Side-chain swaps in a nanobody against the RRM domain of Arabidopsis polypyrimidine tract-binding protein homolog 3

The surface covered by this nanobody was a patch of loops and neighbouring helices on the RRM domain of Arabidopsis thaliana polypyrimidine tract-binding protein homolog 3. It offered a mix of aromatic, aliphatic and polar side chains. All structures and binding changes described here came from computer prediction, with nothing measured at the bench.

Target sequence: NRILLVTIHHMLYPITVDVLHQVFSPYGFVEKLVTFQKSAGFQALIQYQVQQCAASARTALQGRNIYDGCCQLDIQFSNLEELQVNYNND

Starting nanobody: QVQLAESGGGLVQPGGSLRLSCSASGGTFSLSIMGWYRQAPGKQRELVASIIDAGRVYTNYADSVKGRFTISRDNVEKRVYLEMNNLKPEDTAVYYCNAKLPFGDYWGQGTQVTVSS

Residues are numbered sequentially along each chain, not by an antibody scheme. At the start, the binder's CDR1 placed Leu31 against target Asp18, Val19 and Gln22, and Ile33 against target Tyr13 and Tyr67. CDR2 covered target Pro14, while CDR3 lay along the target loop from Arg64 to Asp68. Each candidate was made from the running best and compared with it.

Candidate 1. With I33Y and F103W, the binder's predicted engagement with the target faded sharply. Binder Phe103 had nestled against target Val23, Leu61, Arg64, Asn65 and Ile66, with a backbone hydrogen bond to Ile66. Both swaps added bulk and may have crowded the interface, but the model found no reliable bound arrangement, so neither could be singled out.

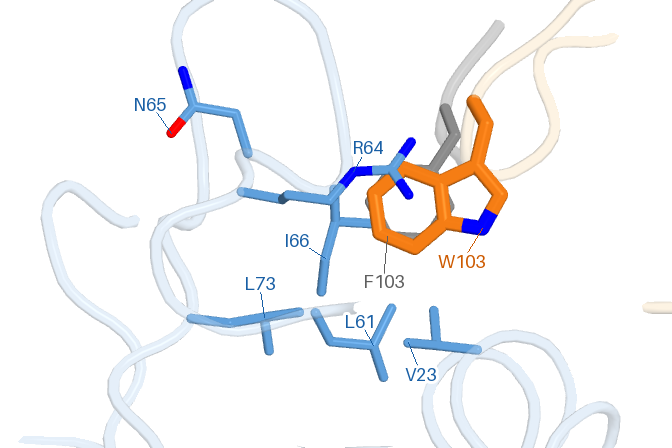
F103W beside target Val23, Leu61, Arg64, Asn65, Ile66 and Leu73, with the old side chain gray, the new one orange and target residues blue. Throughout, dashed lines are the polar contacts of just the one model drawn; the discussion ignores those that don't recur across predictions.

Candidate 2. Carrying I33P and A54L, the nanobody was predicted to be a much weaker binder. Its Pro33 still met target Tyr13 and Tyr67, and Leu54 still met Pro14. Although binder Pro102 gained target Val23, Leu31 lost its packing on Asp18, Val19 and Gln22. Proline restricts the backbone and may have displaced CDR1, though A54L could also have contributed.

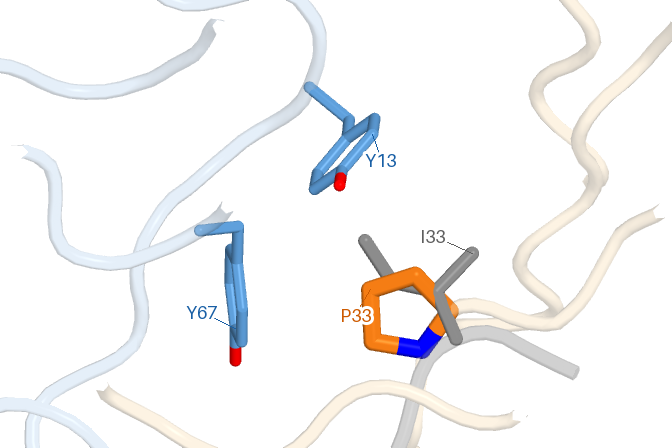
I33P with target Tyr13 and Tyr67.

Candidate 3. For D105H, the computed outcome was tighter binding. In CDR3, Asp105 had held a negative charge close to target Asp68. Histidine packed against that aspartate and hydrogen-bonded to it, while binder Lys100 gained a hydrogen bond to target Tyr13. Replacing a repulsion with a compatible partner probably explained the gain, and this became the running best.

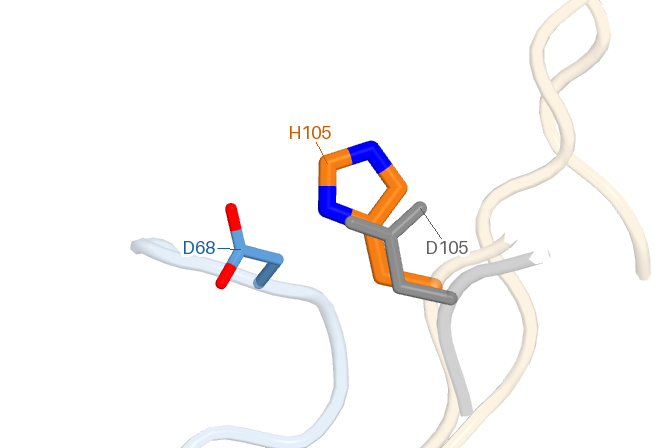
D105H with target Asp68.

Candidate 4. The K100W swap greatly weakened the modelled interaction. In place of the CDR3 lysine's hydrogen bond to target Tyr13, tryptophan packed on Tyr67 and Asp68. A flexible, positively charged side chain plausibly suited this aromatic and acidic corner better than a large neutral ring.

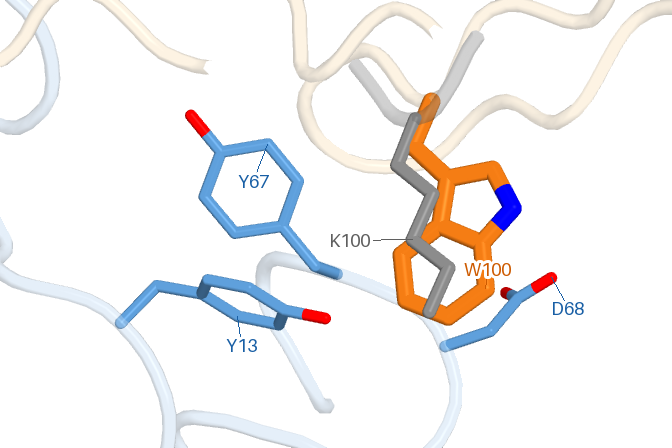
K100W with target Tyr13, Tyr67 and Asp68.

Candidate 5. When L31D and Y58F were tried, predicted binding dropped steeply. Binder Asp31 kept target Val19 and the backbone hydrogen bond to Tyr67 but lost Asp18 and Gln22, while Phe58 in CDR2 stayed on Pro14. Hydrogen bonds from binder Thr28 to Gln22 and from Lys100 to Tyr13 also disappeared. Placing a negative charge near target Asp18 was a plausible cause, although the pair did not isolate it.

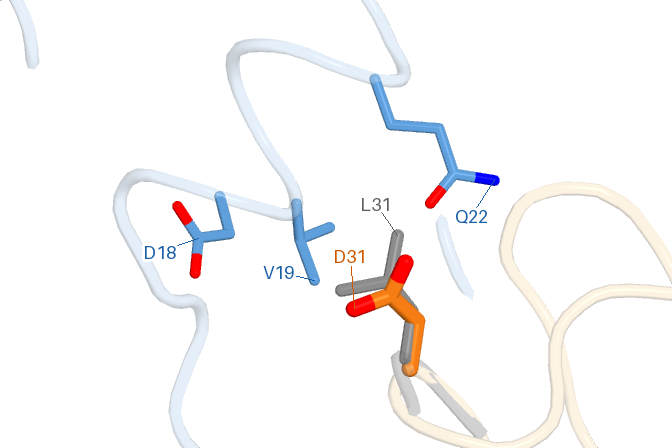
L31D with target Asp18, Val19 and Gln22.

Candidate 6. With A54D and V57I, the binder appeared in the model to hold the target more tightly. Position 54 left target Pro14, while position 57, previously without a steady contact, now packed on it, as did binder Ile52. Binder Tyr58 and Lys100 gained packing on target Tyr13. Better nonpolar cover of Pro14 and Tyr13 may have outweighed the loss of hydrogen bonds from binder Thr28, Leu31 and Lys100. Both swaps entered the running best, with their separate shares unknown.

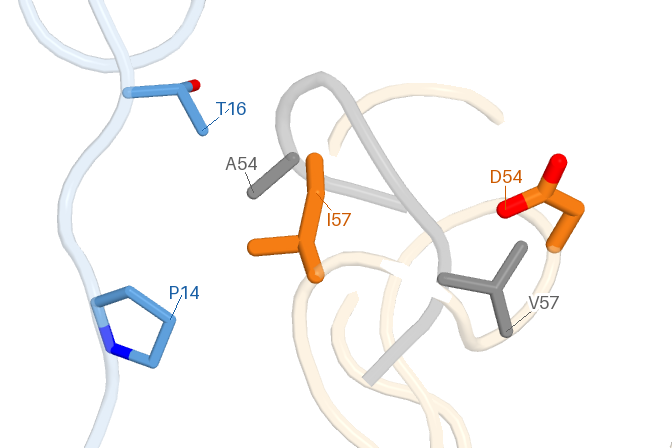
A54D and V57I near target Pro14 and Thr16, with the old binder laid onto the new pose.

Candidate 7. The L31I and F103L variant's engagement with the target was computed to fall off markedly. Binder Ile31 kept target Asp18 and Gln22, and regained Val19 and the backbone bond to Tyr67. Leu103 retained its backbone bond to target Ile66 but packed only on Arg64, giving up Val23, Leu61, Asn65 and Ile66. The contacts suggested that leucine could not fill the space the phenyl ring had occupied.

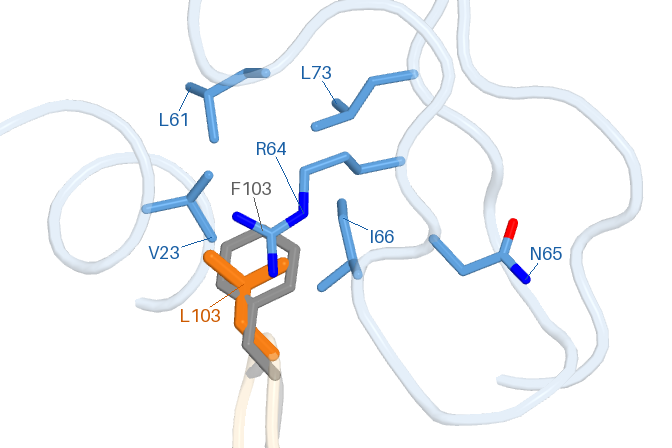
F103L with target Val23, Leu61, Arg64, Asn65, Ile66 and Leu73.

Candidate 8. Carrying I57W and K100I, the nanobody was probably a far weaker binder, according to the model. Its Trp57 stayed on target Pro14, but Ile100 touched only Tyr67, whereas lysine had also reached Tyr13. Binder Pro102 traded target Val23 for Tyr67, and Leu31 recovered its backbone bond. Losing lysine's reach and charge may have mattered, as may the added bulk at 57.

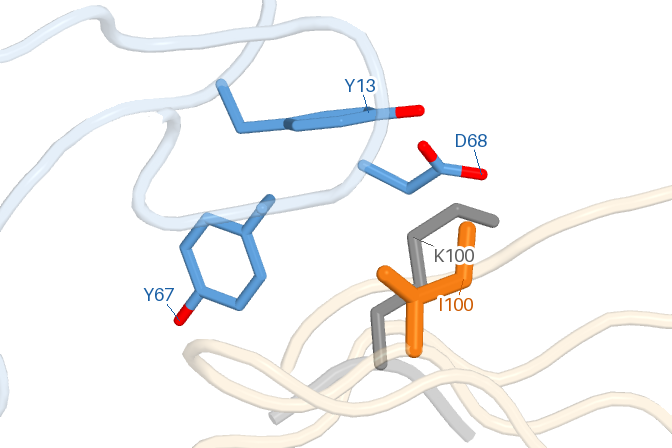
K100I with target Tyr13, Tyr67 and Asp68.

Candidate 9. For L31M and K100W, the prediction was much looser binding. Binder Met31 added target Val19 to its existing partners, and Trp100 kept Tyr13 and Tyr67 while adding Asp68. The wider contact did not explain the decline, but the result agreed with that of K100W alone in candidate 4.

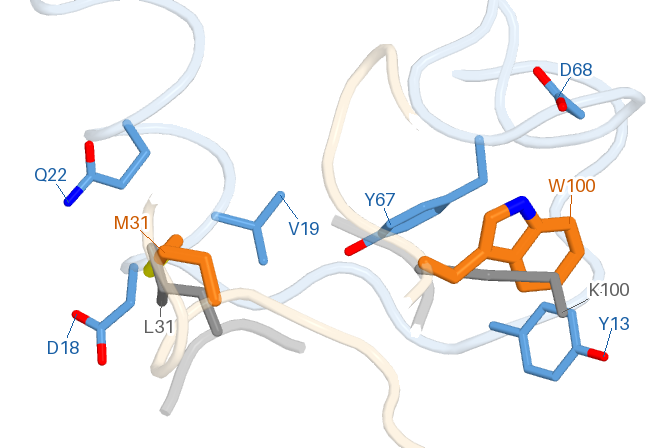
L31M and K100W with target Tyr13, Asp18, Val19, Gln22, Tyr67 and Asp68.

Candidate 10. Together, L31I and G104S strengthened the predicted interaction. Binder Ile31 packed on target Asp18 and Gln22 as leucine had, and position 104 made no lasting contact before or after. Binder Pro102 newly reached Gln22. Serine may have steadied CDR3, being less flexible than glycine, but the contacts gave little explanation and neither swap was isolated. Both joined the running best, which made F103L the likelier cause of the decline in candidate 7.

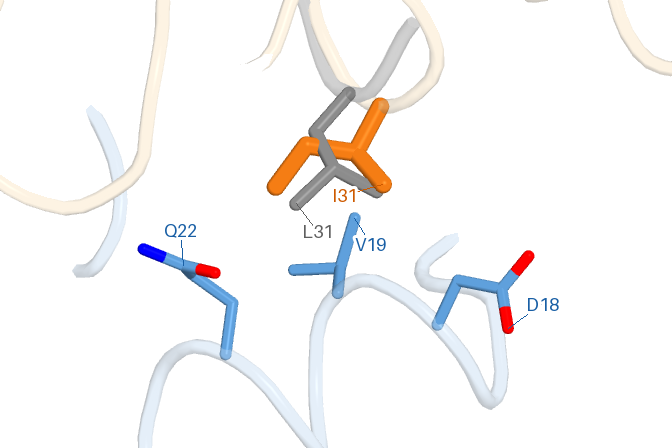
L31I with target Asp18, Val19 and Gln22.

Candidate 11. When Y58F and L101G were tried, modelled binding dropped. Binder Phe58 kept tyrosine's packing on target Tyr13 and Pro14. Position 101 only grazed target Ile66 and Tyr67 with either residue, but its neighbour Pro102 lost Ile66. Glycine might have loosened CDR3, since even a residue with little direct contact can support a loop's shape.

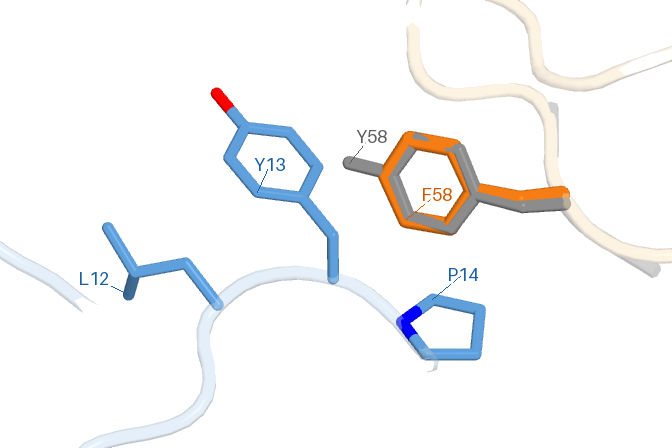
Y58F with target Leu12, Tyr13 and Pro14.

Candidate 12. With I57T and Y58F, the binder appeared to bind about as tightly as before in the prediction. Its Thr57 still packed on target Pro14, and Phe58 on Tyr13 and Pro14. Threonine is branched near the backbone like isoleucine, which may have preserved the fit. The running best was unchanged.

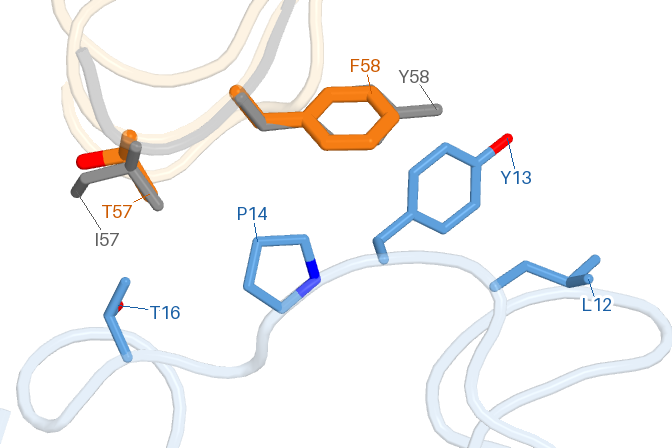
I57T and Y58F with target Leu12, Tyr13, Pro14 and Thr16.

Candidate 13. The I33W and K100M variant's predicted engagement with the target faded. Binder Met100 kept both target tyrosines, but Trp33 held only Tyr13 and lost Tyr67. CDR1 shifted its contacts: Ile31 left target Asp18 and Gln22, while binder Phe29 and Ser30 took up Gln22. Either the bulk at 33 or the missing charge at 100 could have been responsible.

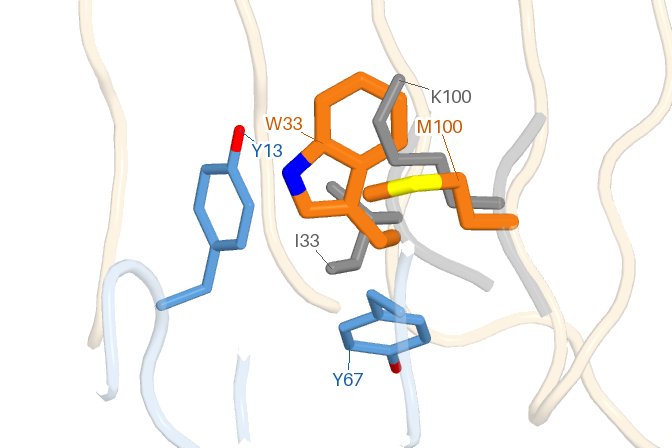
I33W and K100M with target Tyr13 and Tyr67.

Candidate 14. Carrying I31V and I33T, the nanobody was expected to bind far more weakly. Its Val31 retained target Asp18 and Gln22, whereas Thr33 kept Tyr13 but lost Tyr67. A smaller, more polar side chain seemed unable to span the two rings, though shortening position 31 may have added to the cost.

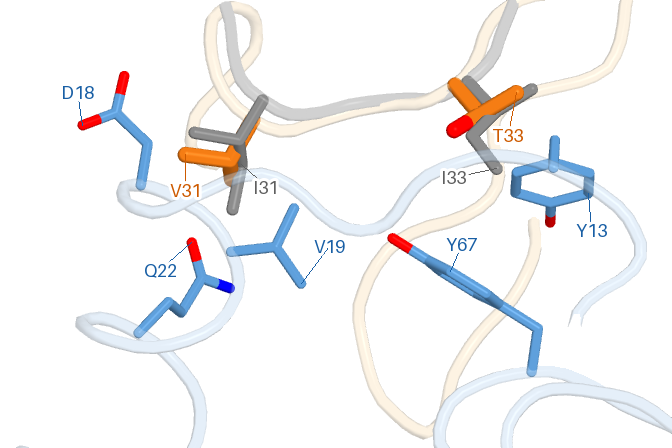
I31V and I33T with target Tyr13, Asp18, Val19, Gln22 and Tyr67.

Candidate 15. For Y58F alone, the computed outcome was on par with the running best, which was retained. The binder's ring still packed on target Tyr13 and Pro14, so the hydroxyl appeared dispensable. This pointed to L101G as the liability in candidate 11 and supported the suspicion of L31D in candidate 5.

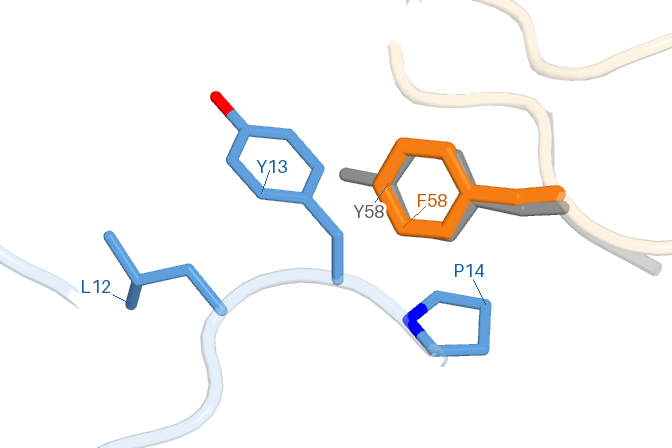
Y58F with target Leu12, Tyr13 and Pro14.

Candidate 16. The Y58V swap severely weakened the predicted interaction. Binder Val58 had no stable hold on the target, where tyrosine had covered Tyr13 and Pro14. Although binder Asp54 picked up Pro14, Ile57 lost it, and Pro102 lost target Gln22. Taken with the tolerance for phenylalanine, this suggested that the aromatic ring was what position 58 needed.

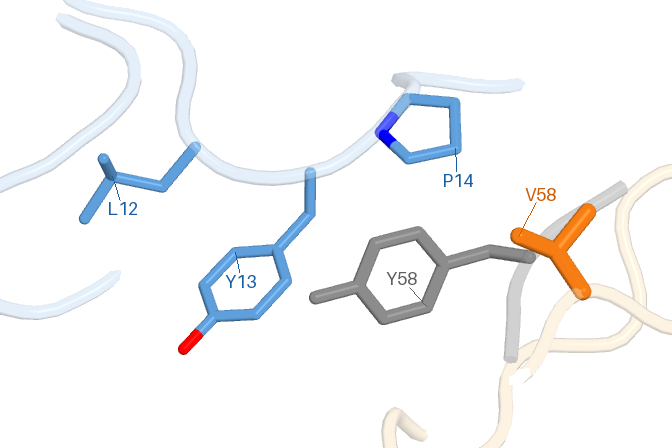
Y58V with target Leu12, Tyr13 and Pro14.

The overall best was candidate 10, carrying L31I, A54D, V57I, G104S and D105H. It was predicted to bind far better than the starting nanobody, with a confidently modelled interface.

Final nanobody: QVQLAESGGGLVQPGGSLRLSCSASGGTFSISIMGWYRQAPGKQRELVASIIDDGRIYTNYADSVKGRFTISRDNVEKRVYLEMNNLKPEDTAVYYCNAKLPFSHYWGQGTQVTVSS

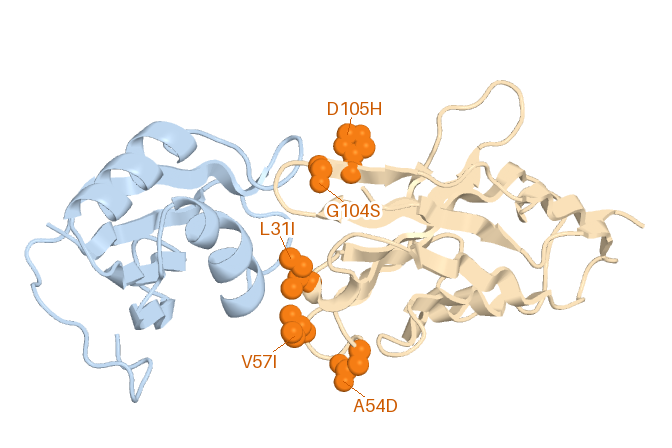
The whole final complex, with the target pale blue, the binder pale orange and the side chains that differ from the start as orange spheres.

For this target, the predictions favored two aromatic anchors on the binder: Phe103 against target Val23, Leu61 and Arg64 to Ile66, with its backbone bond to Ile66, and tyrosine or phenylalanine at 58 over Tyr13 and Pro14. Binder Ile33 and Lys100 were preferred against the two target tyrosines. Isoleucine at 31 suited the target helix, and isoleucine or threonine at 57 suited Pro14, alongside binder Ile52. Binder Pro102 covered target Gln22, Val23 and Ile66, while His105 gave Asp68 a hydrogen-bonding partner.

The predictions argued against negative charge facing target Asp68, tryptophan at binder position 100 and loss of the ring at 58. With less certainty, because the swaps came in pairs, they also disfavored an acid near target Asp18, resizing binder Phe103, replacing Ile33, other neutral residues at 100 and glycine at 101.